Designing a minibinder against a PC4 domain protein

The target, a transcriptional coactivator p15 (PC4) C-terminal domain-containing protein from Oscillospiraceae, has the sequence: MPEKKEFTFEIKKHIETLSGGQGKWAREVNVVSWNGAKPKLDIRDWSPDHSKMGKGVSLTSEEVALLKEILSEYDPYSTEEL

The starting minibinder has the sequence: SARAILNRLMELMREHGVEEAYIQLFPDAFRDLEEGGGLSAEEIGELLEVAEELGVEVTDEDMERNLLADRDGLMRFIQRVIRRLEQ

Predicted complex (target, then binder):
């Protein structure tokens, strides 16, 4: 067997649960450090005990700033007309 | 198809002398994603180590995005390994 590659993460701060939870997978907003790197805002699905991680995105401060502006103007229900 | 791509990877890894136990990590991960919705940090680390030993470069962006978070991500990762092994 090859030696196990160290893949680590640390949830530095839990900000909010967007959906799910209560014993099921949850979509969360957290501040996460991946492999000891600089912590970044992270939006991702997690198993209830955070032992498994799903699809998500890690955002730089600059990306978060732009996303904040975009979302302040975005109608979450506008996709119904596309 | 996903099955065909997985089979191709397994053939190439055998041709490159990869031990069967390491080869089996990929179909196991595929099953875990289909049935469980995600992988553990340990499973991810094992897959990345095998890929790196085969010459696939894994970037900080790959790790931050967790490209192995769902079936499509795993299949794209597998295609990267296939391309590396075919060159």
């Amino acid at each position: 067997m090859p030696e196990k590659k160290e893949f680590t993460f640390e949830i530095k701060k839990h900000i909010e649960t967007l959906s799910g939870g209560q014993g099921k997978w949850a979509r969360e907003v957290n501040v996460v450090s991946w492999n000891g790197a600089k912590p970044k805002l992270d939006i991702r699905d997690w198993s209830p005990d955070h032992s498994k991680m799903g699809k998500g995105v890690s955002l730089t401060s600059e990306e978060v700033a732009l996303l904040k502006e975009i979302l302040s103007e975005y109608d979450p229900y506008s996709t119904e007309e596309l | 198809s996903a099955r065909a791509i997985l089979n191709r990877l397994m053939e190439l890894m055998r041709e490159h002398g990869v031990e069967e136990a390491y080869i089996q990590l990929f179909p196991d991960a595929f099953r875990d994603l289909e049935e469980g919705g995600g992988l553990s940090a340990e499973e991810i680390g094992e897959l990345l180590e095998v890929a790196e030993e085969l010459g696939v470069e894994v970037t900080d962006e790959d790790m931050e995005r967790n490209l192995l978070a769902d079936r499509d991500g795993l299949m794209r990762f597998i295609q990267r390994v296939i391309r590396r092994l075919e060159q």

The site combines the target's N-terminal loop, including P2, K5 and F7, with nearby strands and loops carrying F9, W34 and M53 to K55. The binder meets it mainly with helices 3 and 4 and their flanking loops. Nothing here is measured in a lab: both structures and outcomes are computed. Each step modifies the best design so far, called the parent, and its substitutions are dropped unless we say otherwise.

As long as G38I/A41K is included, the binder is predicted to underperform the parent. Binder G38 grazes target W25, K52 and M53, while A41 rests against target F7 and F9. The variant has no reliable pose. Lysine may suit that aromatic patch poorly, or the loop may need glycine's flexibility.

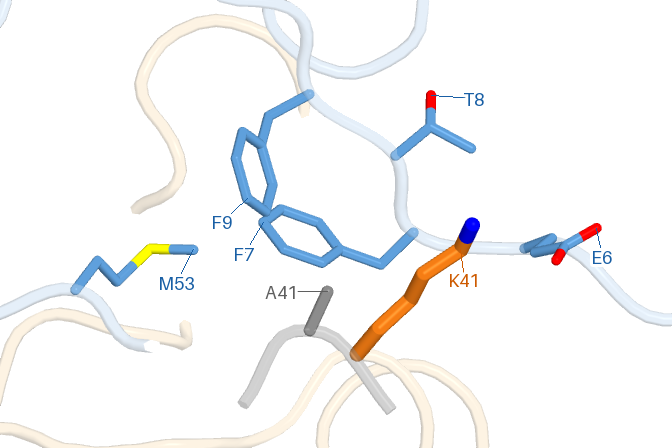
A41K near target F7, F9 and M53, with the old side chain gray, the new one orange and target residues blue. In every panel, a dashed line is a polar contact in that particular model; the text follows the consensus of the predictions, so the two can differ.

With R65A, the predicted hold on the target is essentially unchanged. The binder's loop arginine only brushes target G56, and alanine makes no steady contact, so the long side chain seems to contribute little.

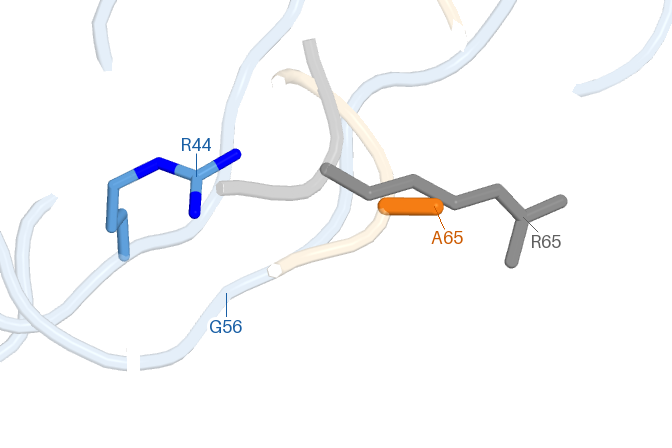
R65A near target R44 and G56.

Upon V50I/R65E, the complex is predicted to form about as readily. Binder position 50, in helix 3, stays off the target with either residue. Glutamate at 65 reverses the charge but finds no lasting partner.

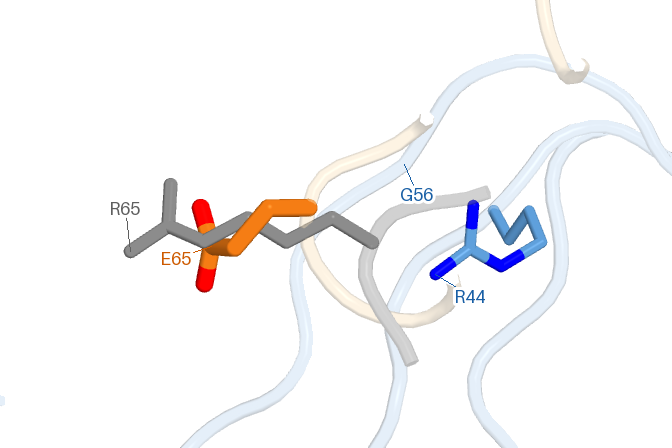
R65E near target R44 and G56.

Carrying Y22M, the binder is expected to track the parent closely. The tyrosine in helix 2 lies against target P2 and methionine loses that contact, which suggests it is dispensable in this parent.

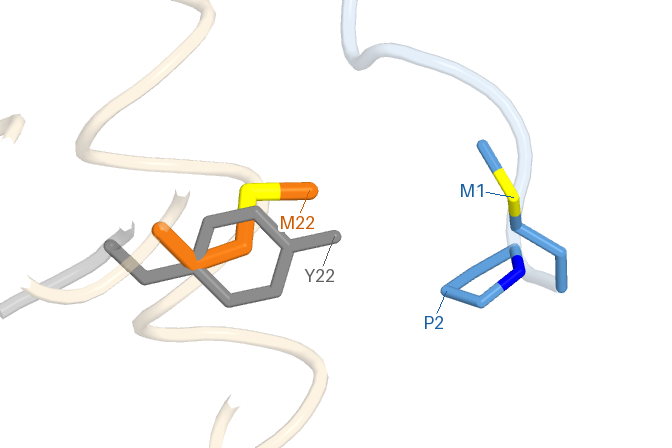
Y22M near target M1 and P2.

With G37E/R65W, the modelled grip stays about the same. Binder G37 skims target W25 and G54, and R65 is similarly peripheral. The variant's pose is too uncertain to show what the larger side chains do.

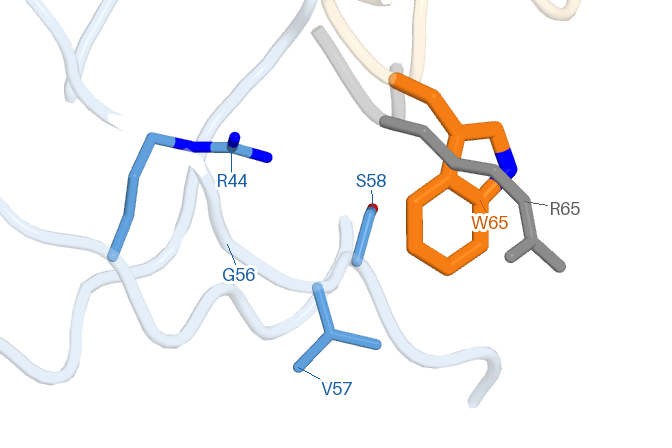
R65W near target R44, G56 and S58.

Upon I44N, the complex is expected to form about as readily. Binder I44, in helix 3, sits against target F7 and M53, where a polar amide might seem costly. With no dependable pose, the contacts cannot explain this tolerance.

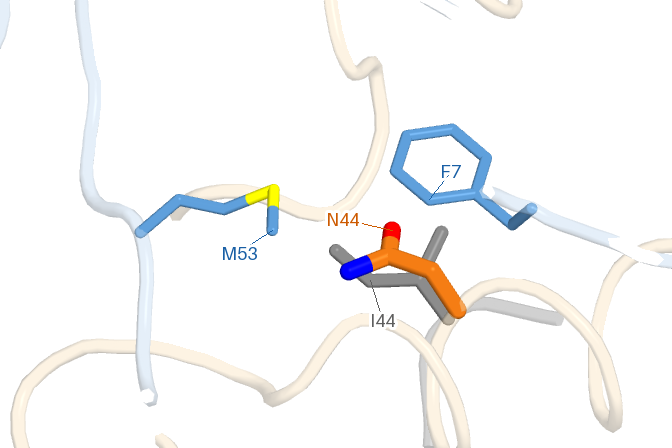
I44N near target F7 and M53.

With A21M in place, the binder is predicted to keep pace with the parent. The alanine in helix 2 has no steady target contact, and methionine cannot be placed with confidence.

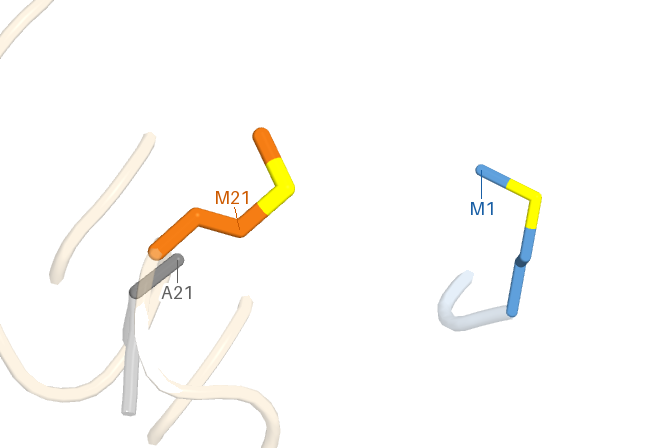
A21M near target M1.

With Y22W, the computed hold is about unchanged. A larger ring replaces the one against target P2, though its placement is uncertain. Like methionine, it suggests that this binder position is permissive.

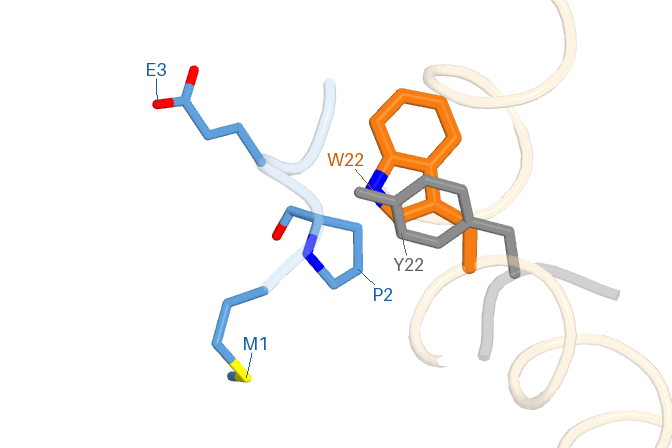
Y22W near target M1, P2 and E3.

Upon L48Y, the complex is predicted to form far more readily. Both residues reach from helix 3 to target K5 and F7, but tyrosine's broad ring plausibly fits better against the lysine's carbon chain and the phenylalanine. Binder M63 gains contact with target K5, and N66 with target F7. Binder E64 moves to target A37, giving up target W34 and its salt bridge with K40. This variant becomes the parent.

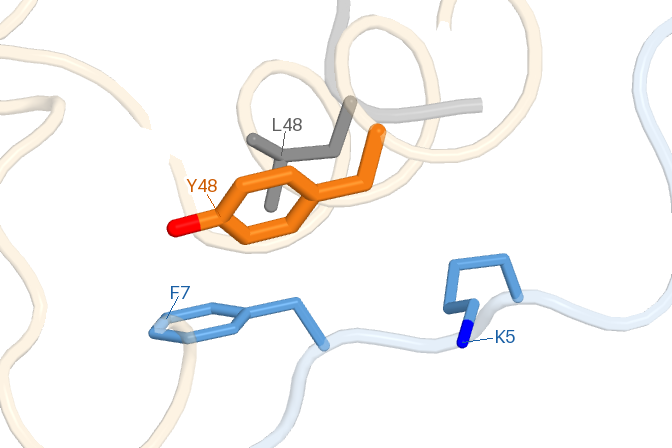
L48Y near target K5 and F7.

As long as D32M is included, the binder is expected to fall far behind the parent. Neither residue at this helix 2 position contacts the target steadily. Yet binder L39 loses its backbone hydrogen bond to target M53, Y48 leaves target F7, and M63 leaves target N35, despite new contacts elsewhere. The effect is probably indirect, through the binder's shape.

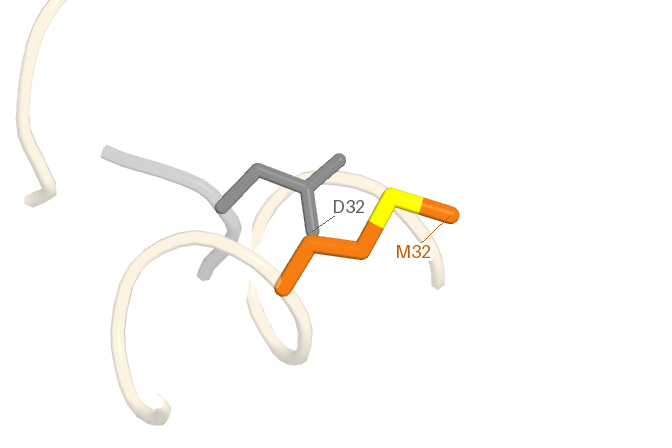
D32M, with no target residue close enough to draw.

With E46W/M63Y, the predicted hold loosens greatly. Tryptophan in helix 3 gains contact with target K4. In helix 4, methionine touches target K5, F7 and N35, whereas tyrosine keeps only F7, and binder Y48 loses that residue. A rigid ring may crowd this spot, although either substitution could be responsible.

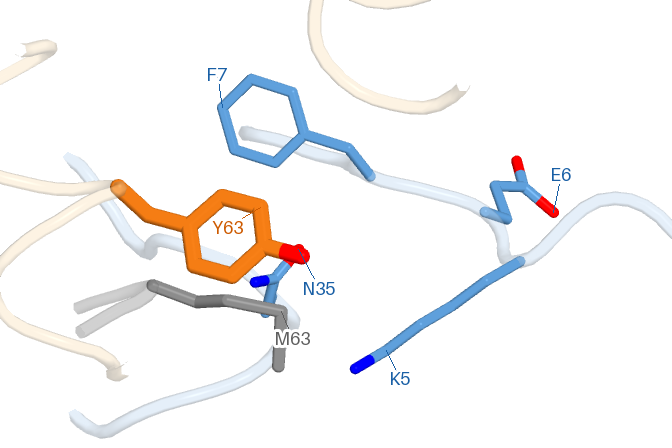
M63Y near target K5, F7 and N35.

Upon V58Y/N66S, the complex is predicted to form less readily. Binder loop position 58 grazes target K5 either way. Binder N66 nestles against target F7 and W34, while the shorter serine only skims F7, R44 and M53. Lost packing may contribute, and E64 regaining its salt bridge to target K40 does not rescue the pair.

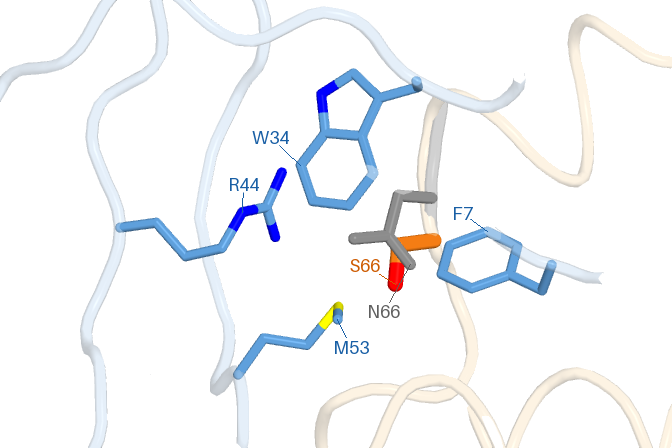
N66S near target F7, W34, R44 and M53.

Carrying D72E, the binder is predicted to do far worse than the parent. The aspartate in helix 5 has no steady target contact, and glutamate adds just one methylene. The variant lacks a trustworthy pose, leaving the loss unexplained.

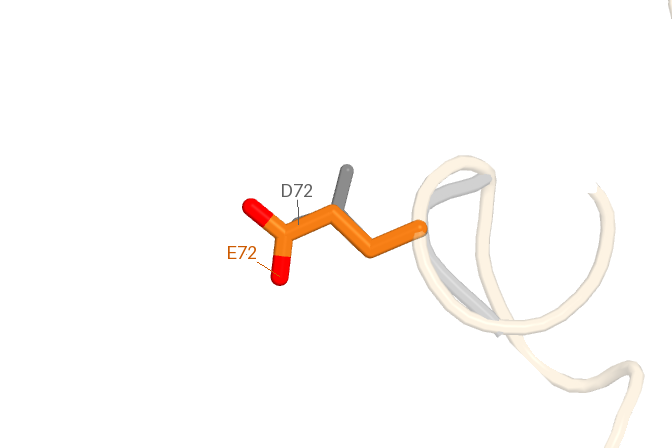
D72E laid onto the parent's pose, with no target residue close enough to draw.

With L39R/E53D, the modelled hold loosens. Binder position 39 keeps its hydrogen bond to target M53, which uses only backbone atoms, and binder position 53 has no steady contact before or after. Binder A69 slips off target G54, but the cause cannot be assigned to either substitution.

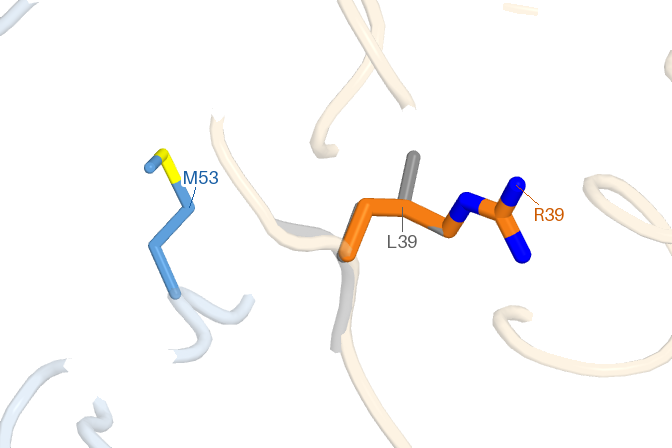
L39R near target M53.

Upon E46D/M63V, the complex is expected to form far less readily. Binder E46 has no steady contact, and the variant cannot be posed reliably. Short, branched valine may fail to span target K5, F7 and N35 as methionine does. However, both variants at 63 also change 46, so the two positions remain confounded.

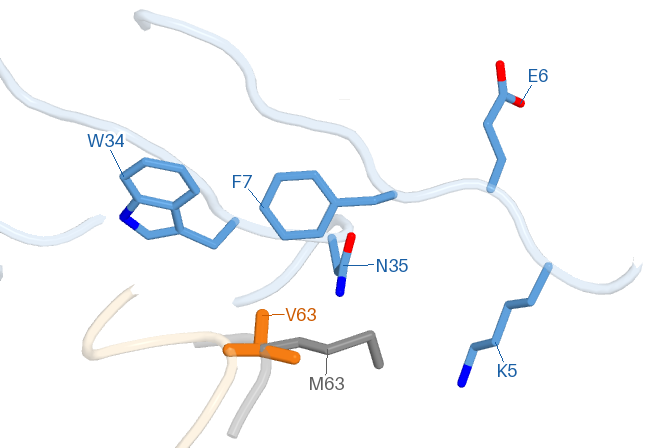
M63V near target K5, F7 and N35.

As long as E49S/R65E is included, the binder is predicted to outbind the parent by a wide margin. Serine in helix 3 keeps glutamate's hydrogen bond to the target K5 backbone while shedding its packing on K4 and K5. Binder position 65 goes from brushing target R44 to brushing F7, W34, K40 and S58. Binder E53 gains target P2 and M63 gains a backbone hydrogen bond to target N35, while I44 leaves target M53. A smaller residue may let the target's tail settle, but neither substitution is tested alone. Both enter the new parent.

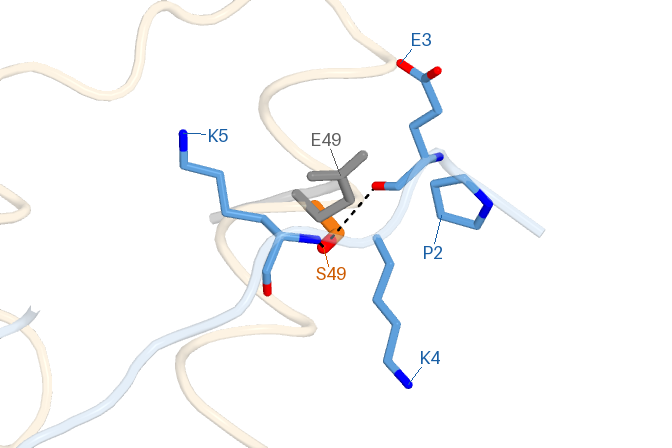
E49S near target P2, K4 and K5.

With N66D, the predicted hold weakens. Aspartate keeps target W34, adds M53 and forms a salt bridge with R44, but loses F7. As with serine, reduced F7 contact accompanies the decline, suggesting that neutral asparagine better suits this aromatic neighborhood.

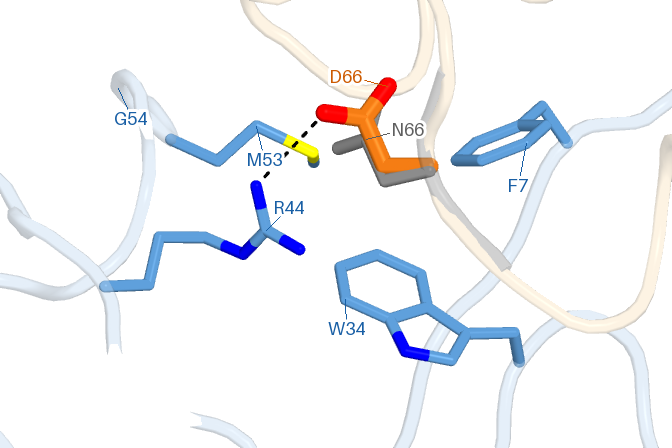
N66D near target F7, W34, R44 and M53.

Upon G36I/E64R, the complex is predicted to form much less readily. Isoleucine in helix 2 turns a glancing contact with target W25 into packing, arginine stays against target A37, and binder Y22 loses its hydrogen bond to the target M1 backbone. Added bulk or positive charge near a lysine-rich surface could be responsible, but the contacts do not decide.

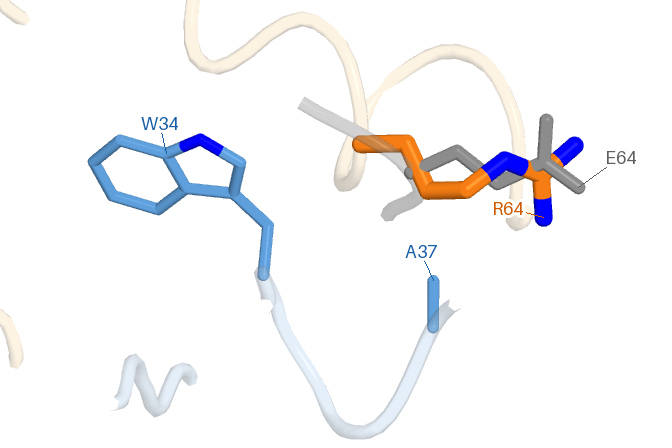
E64R near target W34 and A37.

The best design carries L48Y/E49S/R65E. It has a confidently modelled interface and is predicted to bind far better than the start.

Its sequence is: SARAILNRLMELMREHGVEEAYIQLFPDAFRDLEEGGGLSAEEIGELYSVAEELGVEVTDEDMEENLLADRDGLMRFIQRVIRRLEQ

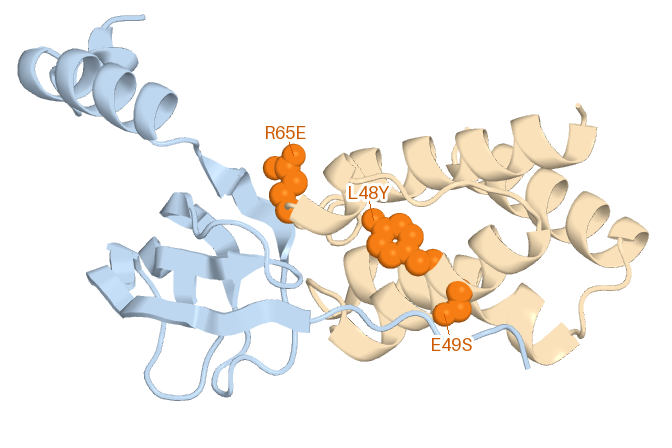
The final complex, with the target pale blue, the binder pale orange and the side chains that differ from the start as orange spheres.

The predictions favor a binder built around target F7, which is surrounded by binder A41, I44, Y48, M63 and N66. The clearest preferences are tyrosine over leucine at 48 and neutral asparagine over aspartate at 66. Small alanine at 41 and flexible methionine at 63 look worth keeping, though that evidence comes from paired substitutions. Serine at 49, bonded to the target K5 backbone, is favored together with glutamate at 65.

Around this center, binder L39 and A69 make backbone hydrogen bonds with target M53 and K55, and the acidic binder residues E52 and D70 pair with target K5 and K55. The predictions argue against trading F7 contact for a salt bridge, and against assuming that positions off the interface are free to change, since binder D32 and D72 both prove sensitive.